Designing a minibinder for an Acidobacteriota peptidase domain protein

The target is the peptidase S24/S26A/S26B/S26C domain-containing protein from an Acidobacteriota bacterium.

Target sequence: MTESIDATTMIIDLLGRGHAVRFRAAGDSMHPLVRDNDYLHVEPAAKLRIRRGDVVLTLAPRGLTAHRVMNWDDATLVTRGDNQRLHDTPVVRAHVLGVVTHAERNGSRRRVRRATLTLALRRAYARACLLLGAITSCFFGF

Starting minibinder: MSKIAIAALPNPDGSEAEPFFDITEYDISSLKDRIKAIKKFVKDNSHLSDSTPASIVFEGTLVRTSKKGLKELVKKLEAKL

Computed backbone of the complex, before any changes:
Amino acid sequence: MTESIDATTMIIDLLGRGHAVRFRAAGDSMHPLVRDNDYLHVEPAAKLRIRRGDVVLTLAPRGLTAHRVMNWDDATLVTRGDNQRLHDTPVVRAHVLGVVTHAERNGSRRRVRRATLTLALRRAYARACLLLGAITSCFFGF
Amino acid sequence: MSKIAIAALPNPDGSEAEPFFDITEYDISSLKDRIKAIKKFVKDNSHLSDSTPASIVFEGTLVRTSKKGLKELVKKLEAKL
Repeated sequence: MTESIDATTMIIDLLGRGHAVRFRAAGDSMHPLVRDNDYLHVEPAAKLRIRRGDVVLTLAPRGLTAHRVMNWDDATLVTRGDNQRLHDTPVVRAHVLGVVTHAERNGSRRRVRRATLTLALRRAYARACLLLGAITSCFFGF
Repeated sequence: MSKIAIAALPNPDGSEAEPFFDITEYDISSLKDRIKAIKKFVKDNSHLSDSTPASIVFEGTLVRTSKKGLKELVKKLEAKL
């Protein structure tokens, strides 16, 4: 997920000061639960306990990333985009800015926290659609 | 070509809803475009009070202000035209 430098600066500042934010997401790494141009609702990391299956907003060299927590160890998180096969490079806990609670599309909010079971079902559905070759029923982002 | 980010802390009338800053980006290429973006933000948030907390990234610097402060910024920028 990529934002402008100005939006990134503002998001970091507001979350760091304890304010929740809403901003437009870019990219497909969290498809299908989060889609390009959805709005993300993010709570400051200090306000919520981070657990496996949460979606965390982190600062990486290429900008902000919103990916799901797969594993947890002492000082780092292992994250992965829902639409990706490989885990990310482990993320230092200090780089976690916030927890994505909801994705908003067309005015409707969807919960994205602790969706590990939902993720497995969505990945299985996406794979089944690809294997069946159905264009009209499952295409667009899978 | 540049972008600016502007945010305000909206509160629904008569609501105890948890507040959040709603962040909007605008594409700008000139001082006139920057003025237009700030004006559009203020117009789109006409329902919010002048004291509503706001933030803007302006000339590479984050500025914490209010809706009133954004209106005052527009006046200052227009004077430079």

Every structure described here, and every gain, loss or tie, is a computational estimate rather than a measurement.

1. Q: In the binder's first strand, A5 rests against target helix residues D6 and M10, while I6 only grazes M10. Does A5→Y/I6→E compromise recognition of the target?

A: Yes, predicted recognition is severely compromised, and the starting design remains the parent sequence. The variant cannot be placed reliably on the target. Tyrosine may be too large for alanine's space, or glutamate may disturb a hydrophobic position in the strand, but the pair does not separate these explanations.

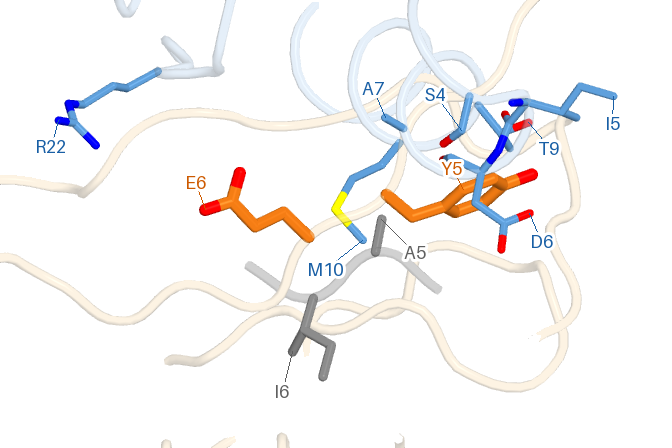
A5→Y/I6→E laid onto the earlier design's pose near target D6, A7 and M10, with old side chains in gray, new ones in orange and target residues in blue. Each close-up shows one of several predicted models, with close polar atoms joined by dashes; the description keeps to bonds found in a majority of the models.

2. Q: Binder E25, in the second strand, hydrogen-bonds to target S4 and lies against target A7. Would the E25→L variant outcompete the parent sequence for the target?

A: No, it is predicted to lose by a wide margin. No dependable binding arrangement emerges. Leucine's side chain cannot form hydrogen bonds, so the polar link to target S4 may be important for holding this end of the strand.

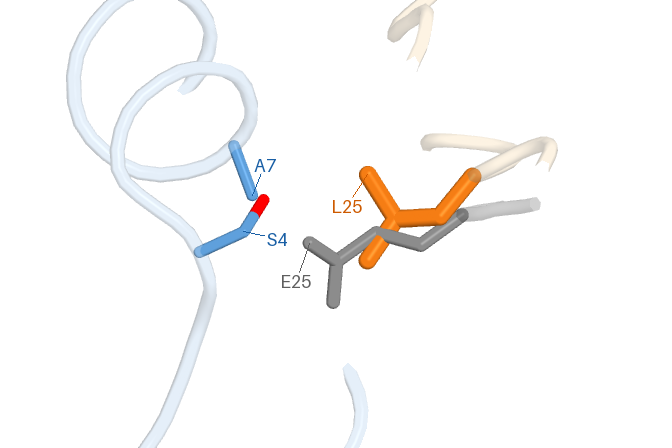
E25→L beside target S4 and A7.

3. Q: Binder I6 brushes target M10, and binder E25 reaches target S4 and A7. Should I expect the shorter side chains of I6→V/E25→D to boost binding?

A: No, expect a steep decline, with the binder's position again uncertain. Aspartate keeps the negative charge but may fall short of target S4. Valine could also contribute by filling less space within the binder, so neither replacement can be blamed alone.

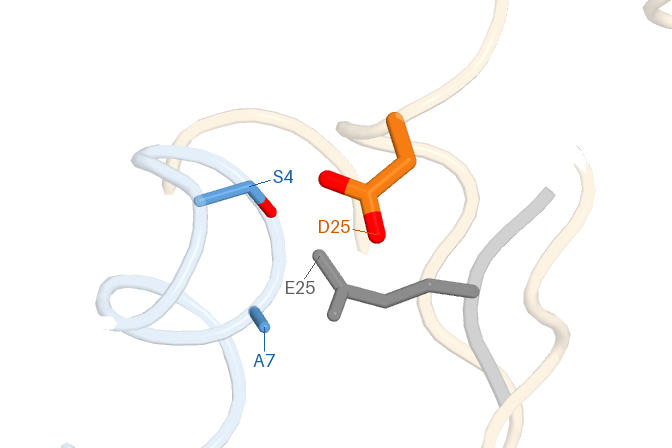
E25→D near target S4 and A7, with the variant laid onto the earlier design's pose.

4. Q: Binder loop residue F20 sits against target A20, V21, R22 and H41. E59, in another binder loop, has no lasting target contact. In what direction, if any, would F20→W/E59→Q move binding?

A: Upward, in the prediction, and this variant becomes the parent sequence. W20 touches the same target residues with a broader ring, while the backbone of Q59 gains a hydrogen bond to target D6. The ring may cover its patch more fully, and removing a negative charge may let the loop approach the aspartate. Either or both could explain the gain.

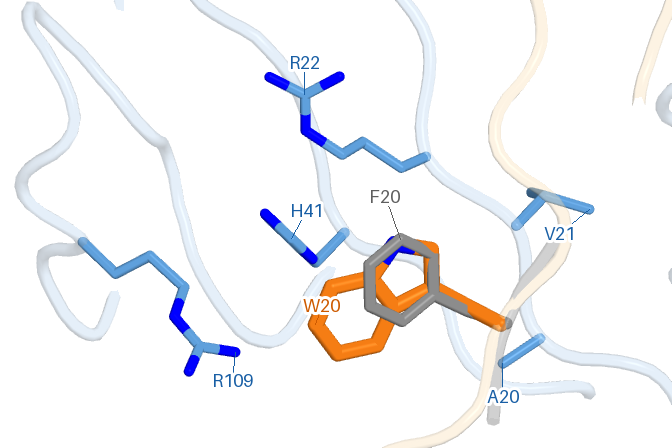
F20→W among target A20, V21, R22, H41 and R109.

5. Q: Binder R64, in the fourth strand, forms a salt bridge with target D13 and leans on the like-charged target R17. Does R64→Y cost us anything in binding?

A: No cost is predicted, but no clear gain either, so the parent sequence stays. Y64 contacts target L14 and R17 and hydrogen-bonds to target H19. Binder L62 picks up target T9, while binder I23 loses target L14. The new contacts and relief from charge repulsion plausibly offset the lost salt bridge.

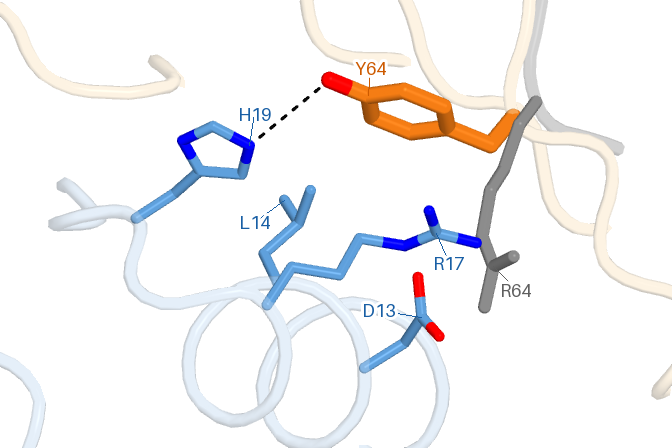
R64→Y near target D13, L14, R17 and H19.

6. Q: Binder F58, in the third strand, makes only glancing contact with target D6. Does F58→R compromise recognition of the target?

A: Yes, computed recognition falls sharply. Despite its opposite charge, arginine also just skims target D6, and binder I23 loses contact with target F23. These changes hardly explain so large a drop. Phenylalanine may instead be needed to support the binder's own fold.

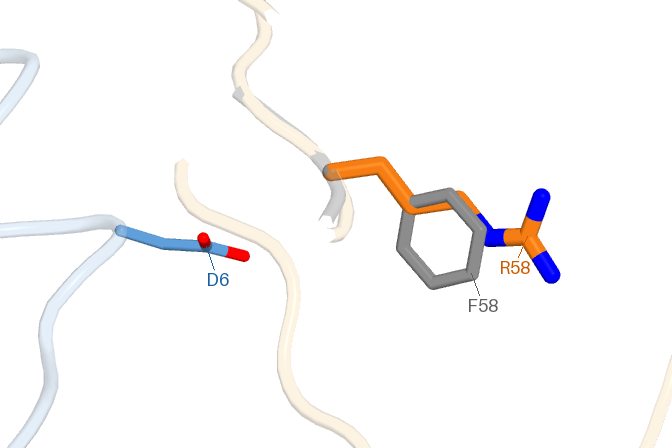
F58→R next to target D6.

7. Q: Binder R64 pairs with target D13 while lying against target R17. Would the R64→L variant outcompete the parent sequence?

A: Plausibly not; they look evenly matched in the prediction, and R64 is kept. Leucine still touches target R17. Binder L62 gains target M10 and L14, and binder A5 gains target A7. In exchange, binder I23 loses target L14, and the backbones of binder Q59 and G60 lose their hydrogen bonds to target D6. As with tyrosine, an uncharged side chain seems able to give up both the attraction and the repulsion at little net cost.

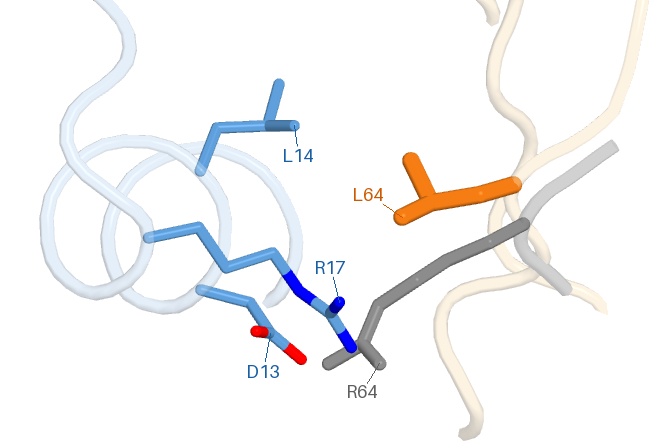
R64→L near target D13, L14 and R17.

8. Q: The methyl group of binder A5 nestles against target D6 and M10. Should I expect A5→S to boost binding?

A: No, expect a decline. Serine still touches target D6 and adds a hydrogen bond to the backbone of target A7, but it loses target M10. Binder E25 also loses its contact with target A7. The hydrogen bond apparently does not repay the lost packing, suggesting that this site suits a side chain both small and nonpolar.

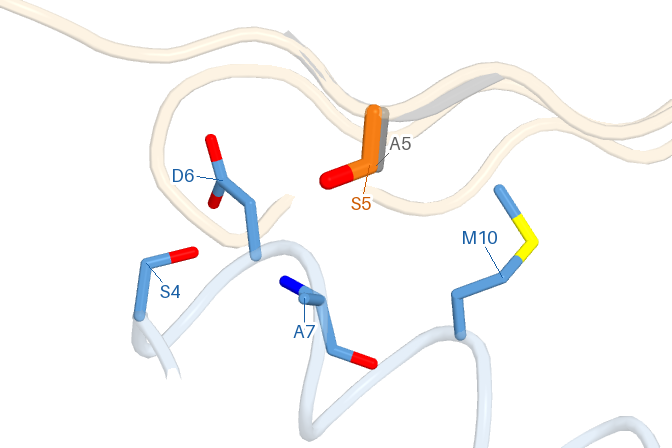
A5→S among target S4, D6, A7 and M10.

9. Q: Binder I23 lies among target M10, I11, L14, V21 and F23, and its backbone hydrogen-bonds to that of target R22. Binder E25 contacts target S4 and A7. In what direction, if any, would I23→A/E25→A move binding?

A: Steeply downward, by prediction, leaving no trustworthy placement on the target. Alanine would probably leave a hollow in the hydrophobic pocket that I23 fills, and it cannot supply the side-chain hydrogen bond of E25. Since replacing E25 alone was already very damaging, the share due to I23 is unknown.

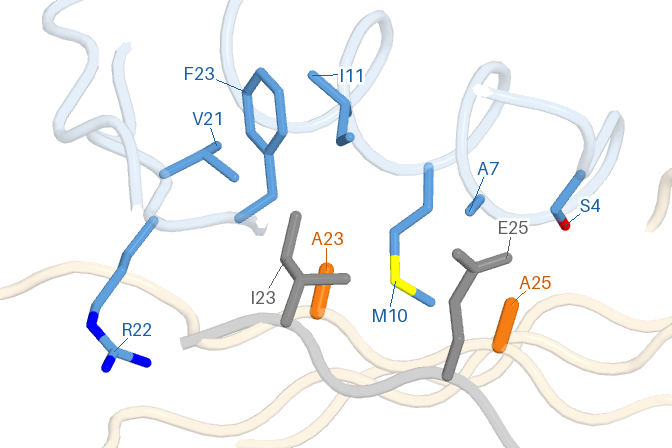
I23→A/E25→A near target S4, A7, M10, I11, V21, R22 and F23.

10. Q: Binder K3, in the first strand, touches target S4, and the backbone of binder loop residue G60 hydrogen-bonds to target D6. Does K3→R/G60→V cost us anything in binding?

A: Yes, much of the predicted binding is lost, and the model settles on no reliable complex. Arginine preserves lysine's charge, whereas branched valine cannot adopt many backbone shapes open to glycine. A distorted loop beside target D6 is therefore plausible, though neither replacement is tested alone.

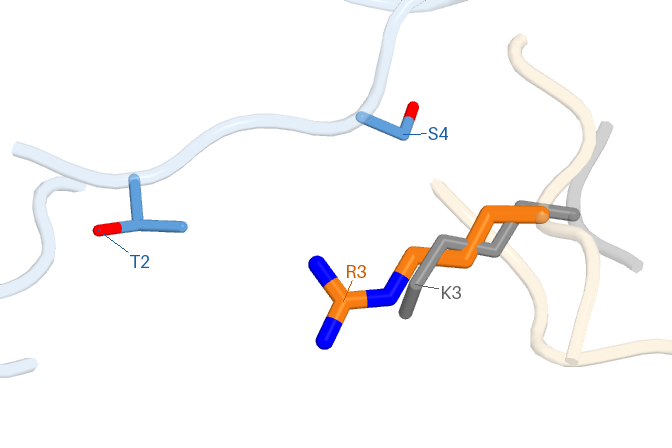
K3→R near target T2 and S4.

11. Q: Binder S55, in the third strand, lightly touches target M10 and L14. Does S55→A compromise recognition of the target?

A: Yes, predicted recognition is badly compromised. Alanine keeps only a faint contact with target M10. Binder I23 loses target F23, and binder Q59 loses its backbone hydrogen bond to target D6. The hydroxyl may help hold the binder's local shape, but the contacts do not establish why removing it matters so much.

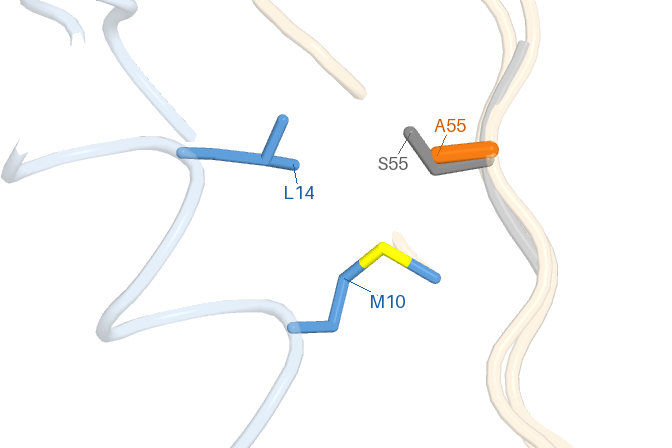
S55→A beside target M10 and L14.

12. Q: In the binder's first strand, I4 grazes target D6, and A5 fits against target D6 and M10. Would the I4→T/A5→L variant outcompete the parent sequence?

A: No, it is predicted to lose heavily. The binder shifts, leaving L5 without a stable target contact and T4 just brushing target E3 and I5. Binder I6 now meets target D6, A7 and M10. Meanwhile binder A7 loses target M10, binder I23 loses target F23, and binder Q59 loses its bond to target D6. Leucine may be too bulky here, as tyrosine may have been, although threonine could also unsettle the strand.

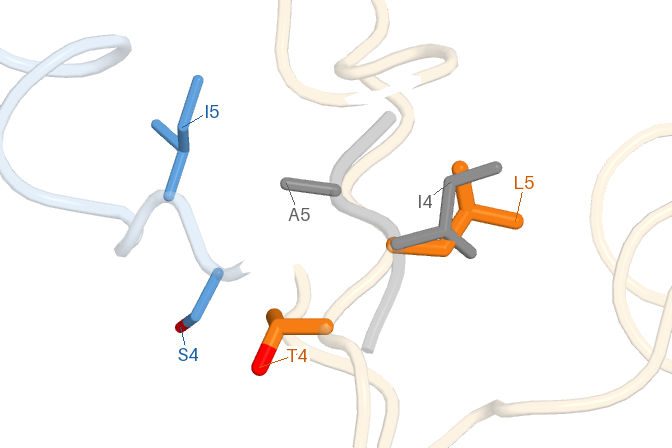
I4→T/A5→L near target S4 and I5, with the old binder laid onto the new pose.

13. Q: Binder loop residue E18 has no persistent target contact in the parent sequence, and binder R64 sits by target D13 and R17. Should I expect E18→H/R64→E to boost binding?

A: No, expect a large decline. E64 touches target R17 and forms a salt bridge with it, but the bridge to target D13 is gone. H18 makes no lasting contact, and binder I23 loses target F23. Reversing the charge may introduce repulsion from target D13, yet the histidine could also be responsible. A new salt bridge does not guarantee better predicted binding.

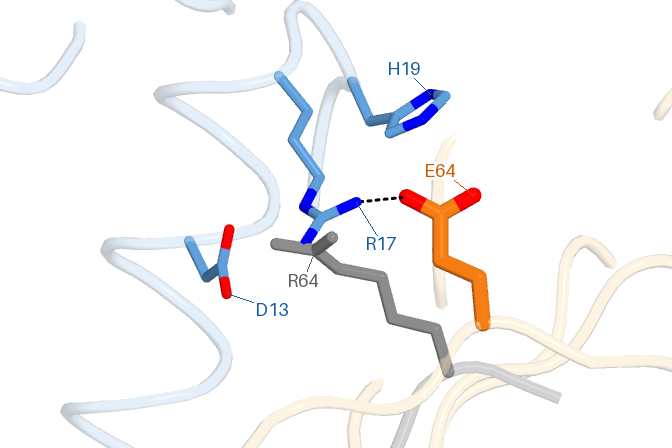
R64→E near target D13, R17 and H19.

14. Q: Binder V57, in the third strand, presses against target D6, T9 and M10. In what direction, if any, would V57→S move binding?

A: Upward, according to the prediction, and S57 joins W20 and Q59 in the parent sequence. Serine gives up target T9 and M10 but stays against target D6 and hydrogen-bonds to it. The backbone of binder F58 also gains a hydrogen bond to D6, and binder L62 gains target M10. A small hydroxyl-bearing side chain probably suits the aspartate better than valine does and lets the nearby backbone close around it.

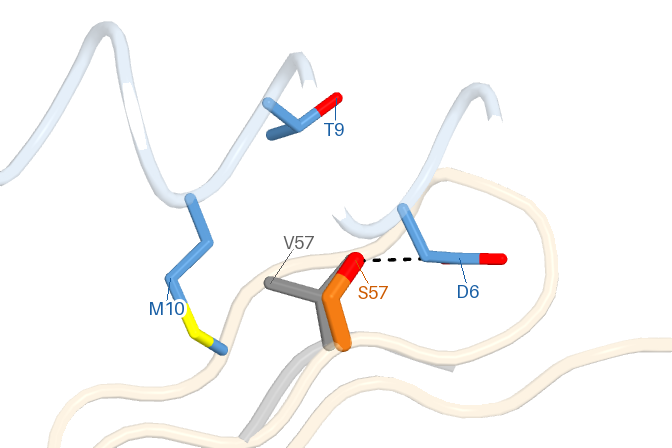
V57→S near target D6, T9 and M10.

15. Q: In this parent sequence, binder R64 still bridges to target D13 and rests on target R17. Does R64→K cost us anything in binding?

A: Yes, some predicted binding is lost. Lysine remains against target R17 but forms no salt bridge with target D13. It seems to keep the repulsion without the compensating attraction, whereas tyrosine and leucine, tried in the previous parent sequence, shed both.

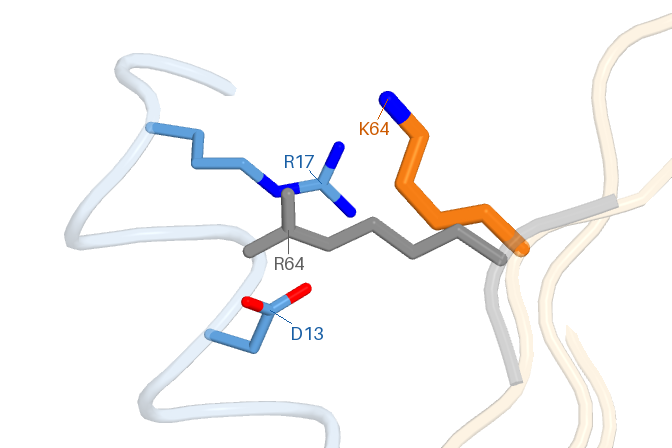
R64→K beside target D13 and R17.

16. Q: Binder L62, in the fourth strand, lies against target M10 and D13. Does L62→F compromise recognition of the target?

A: Yes, modelled recognition weakens, and leucine stays. Phenylalanine keeps both contacts and adds target T9, while binder A5 gains target A7. The contacts do not explain the decline, though the rigid ring may fit the helix surface less comfortably.

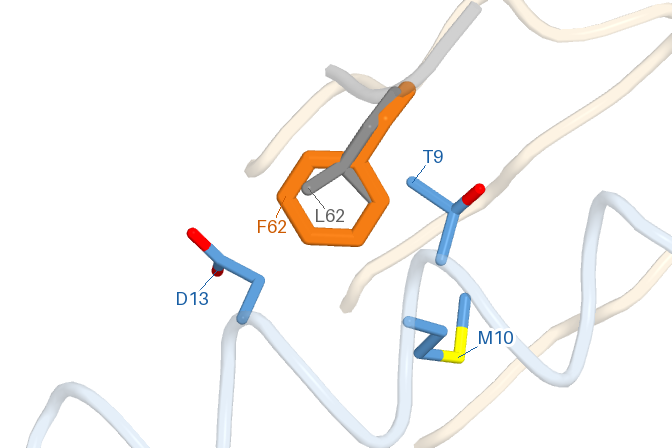
L62→F near target T9, M10 and D13.

The best design overall is variant 14, which carries F20→W/V57→S/E59→Q. It is predicted to bind far better than the starting design, with a confidently modelled interface.

Final minibinder: MSKIAIAALPNPDGSEAEPWFDITEYDISSLKDRIKAIKKFVKDNSHLSDSTPASISFQGTLVRTSKKGLKELVKKLEAKL

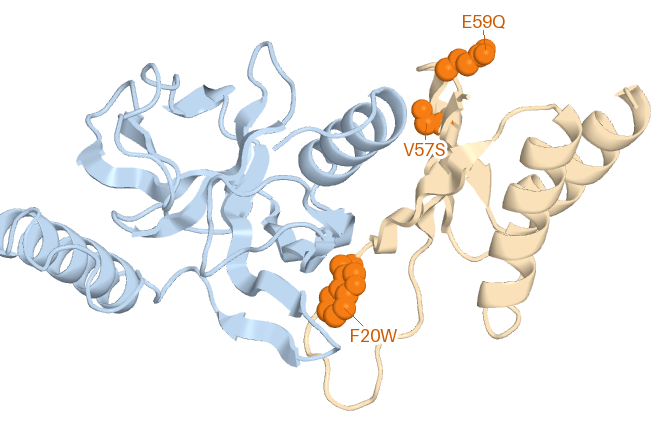
The whole final complex, with the target in pale blue, the binder in pale orange and the side chains that differ from the start as orange spheres.

What does this target want from a binder? The predictions favor a strand that pairs with the target's backbone, as binder F21 does at target A20 and R22 and binder I23 does at R22. Their hydrophobic side chains cover target L14 and its surroundings, with I23 reaching into the pocket lined by target M10, I11, V21 and F23. Binder D22 adds a salt bridge to target R22. Most of this arrangement is inferred from the structures rather than from single replacements. Beside it, a large aromatic at binder position 20 covers the patch by target H41, and glutamate at position 25 reaches target S4.

Along the target's helix, the predictions favor small, nonpolar alanine at binder position 5 and leucine at position 62, both against target M10. Target D6 appears to want hydrogen-bond donors, supplied by binder S57 and the backbones of F58, Q59 and G60. Binder position 64 accepts arginine, tyrosine or leucine, but lysine is disfavored.

The predictions argue against bulk or polarity at binder position 5, replacing E25, or putting phenylalanine at position 62. Binder S55 and F58 are best kept despite their light side-chain contacts. Replacing G60 and making position 64 acidic also look risky, although each was tried only alongside another replacement.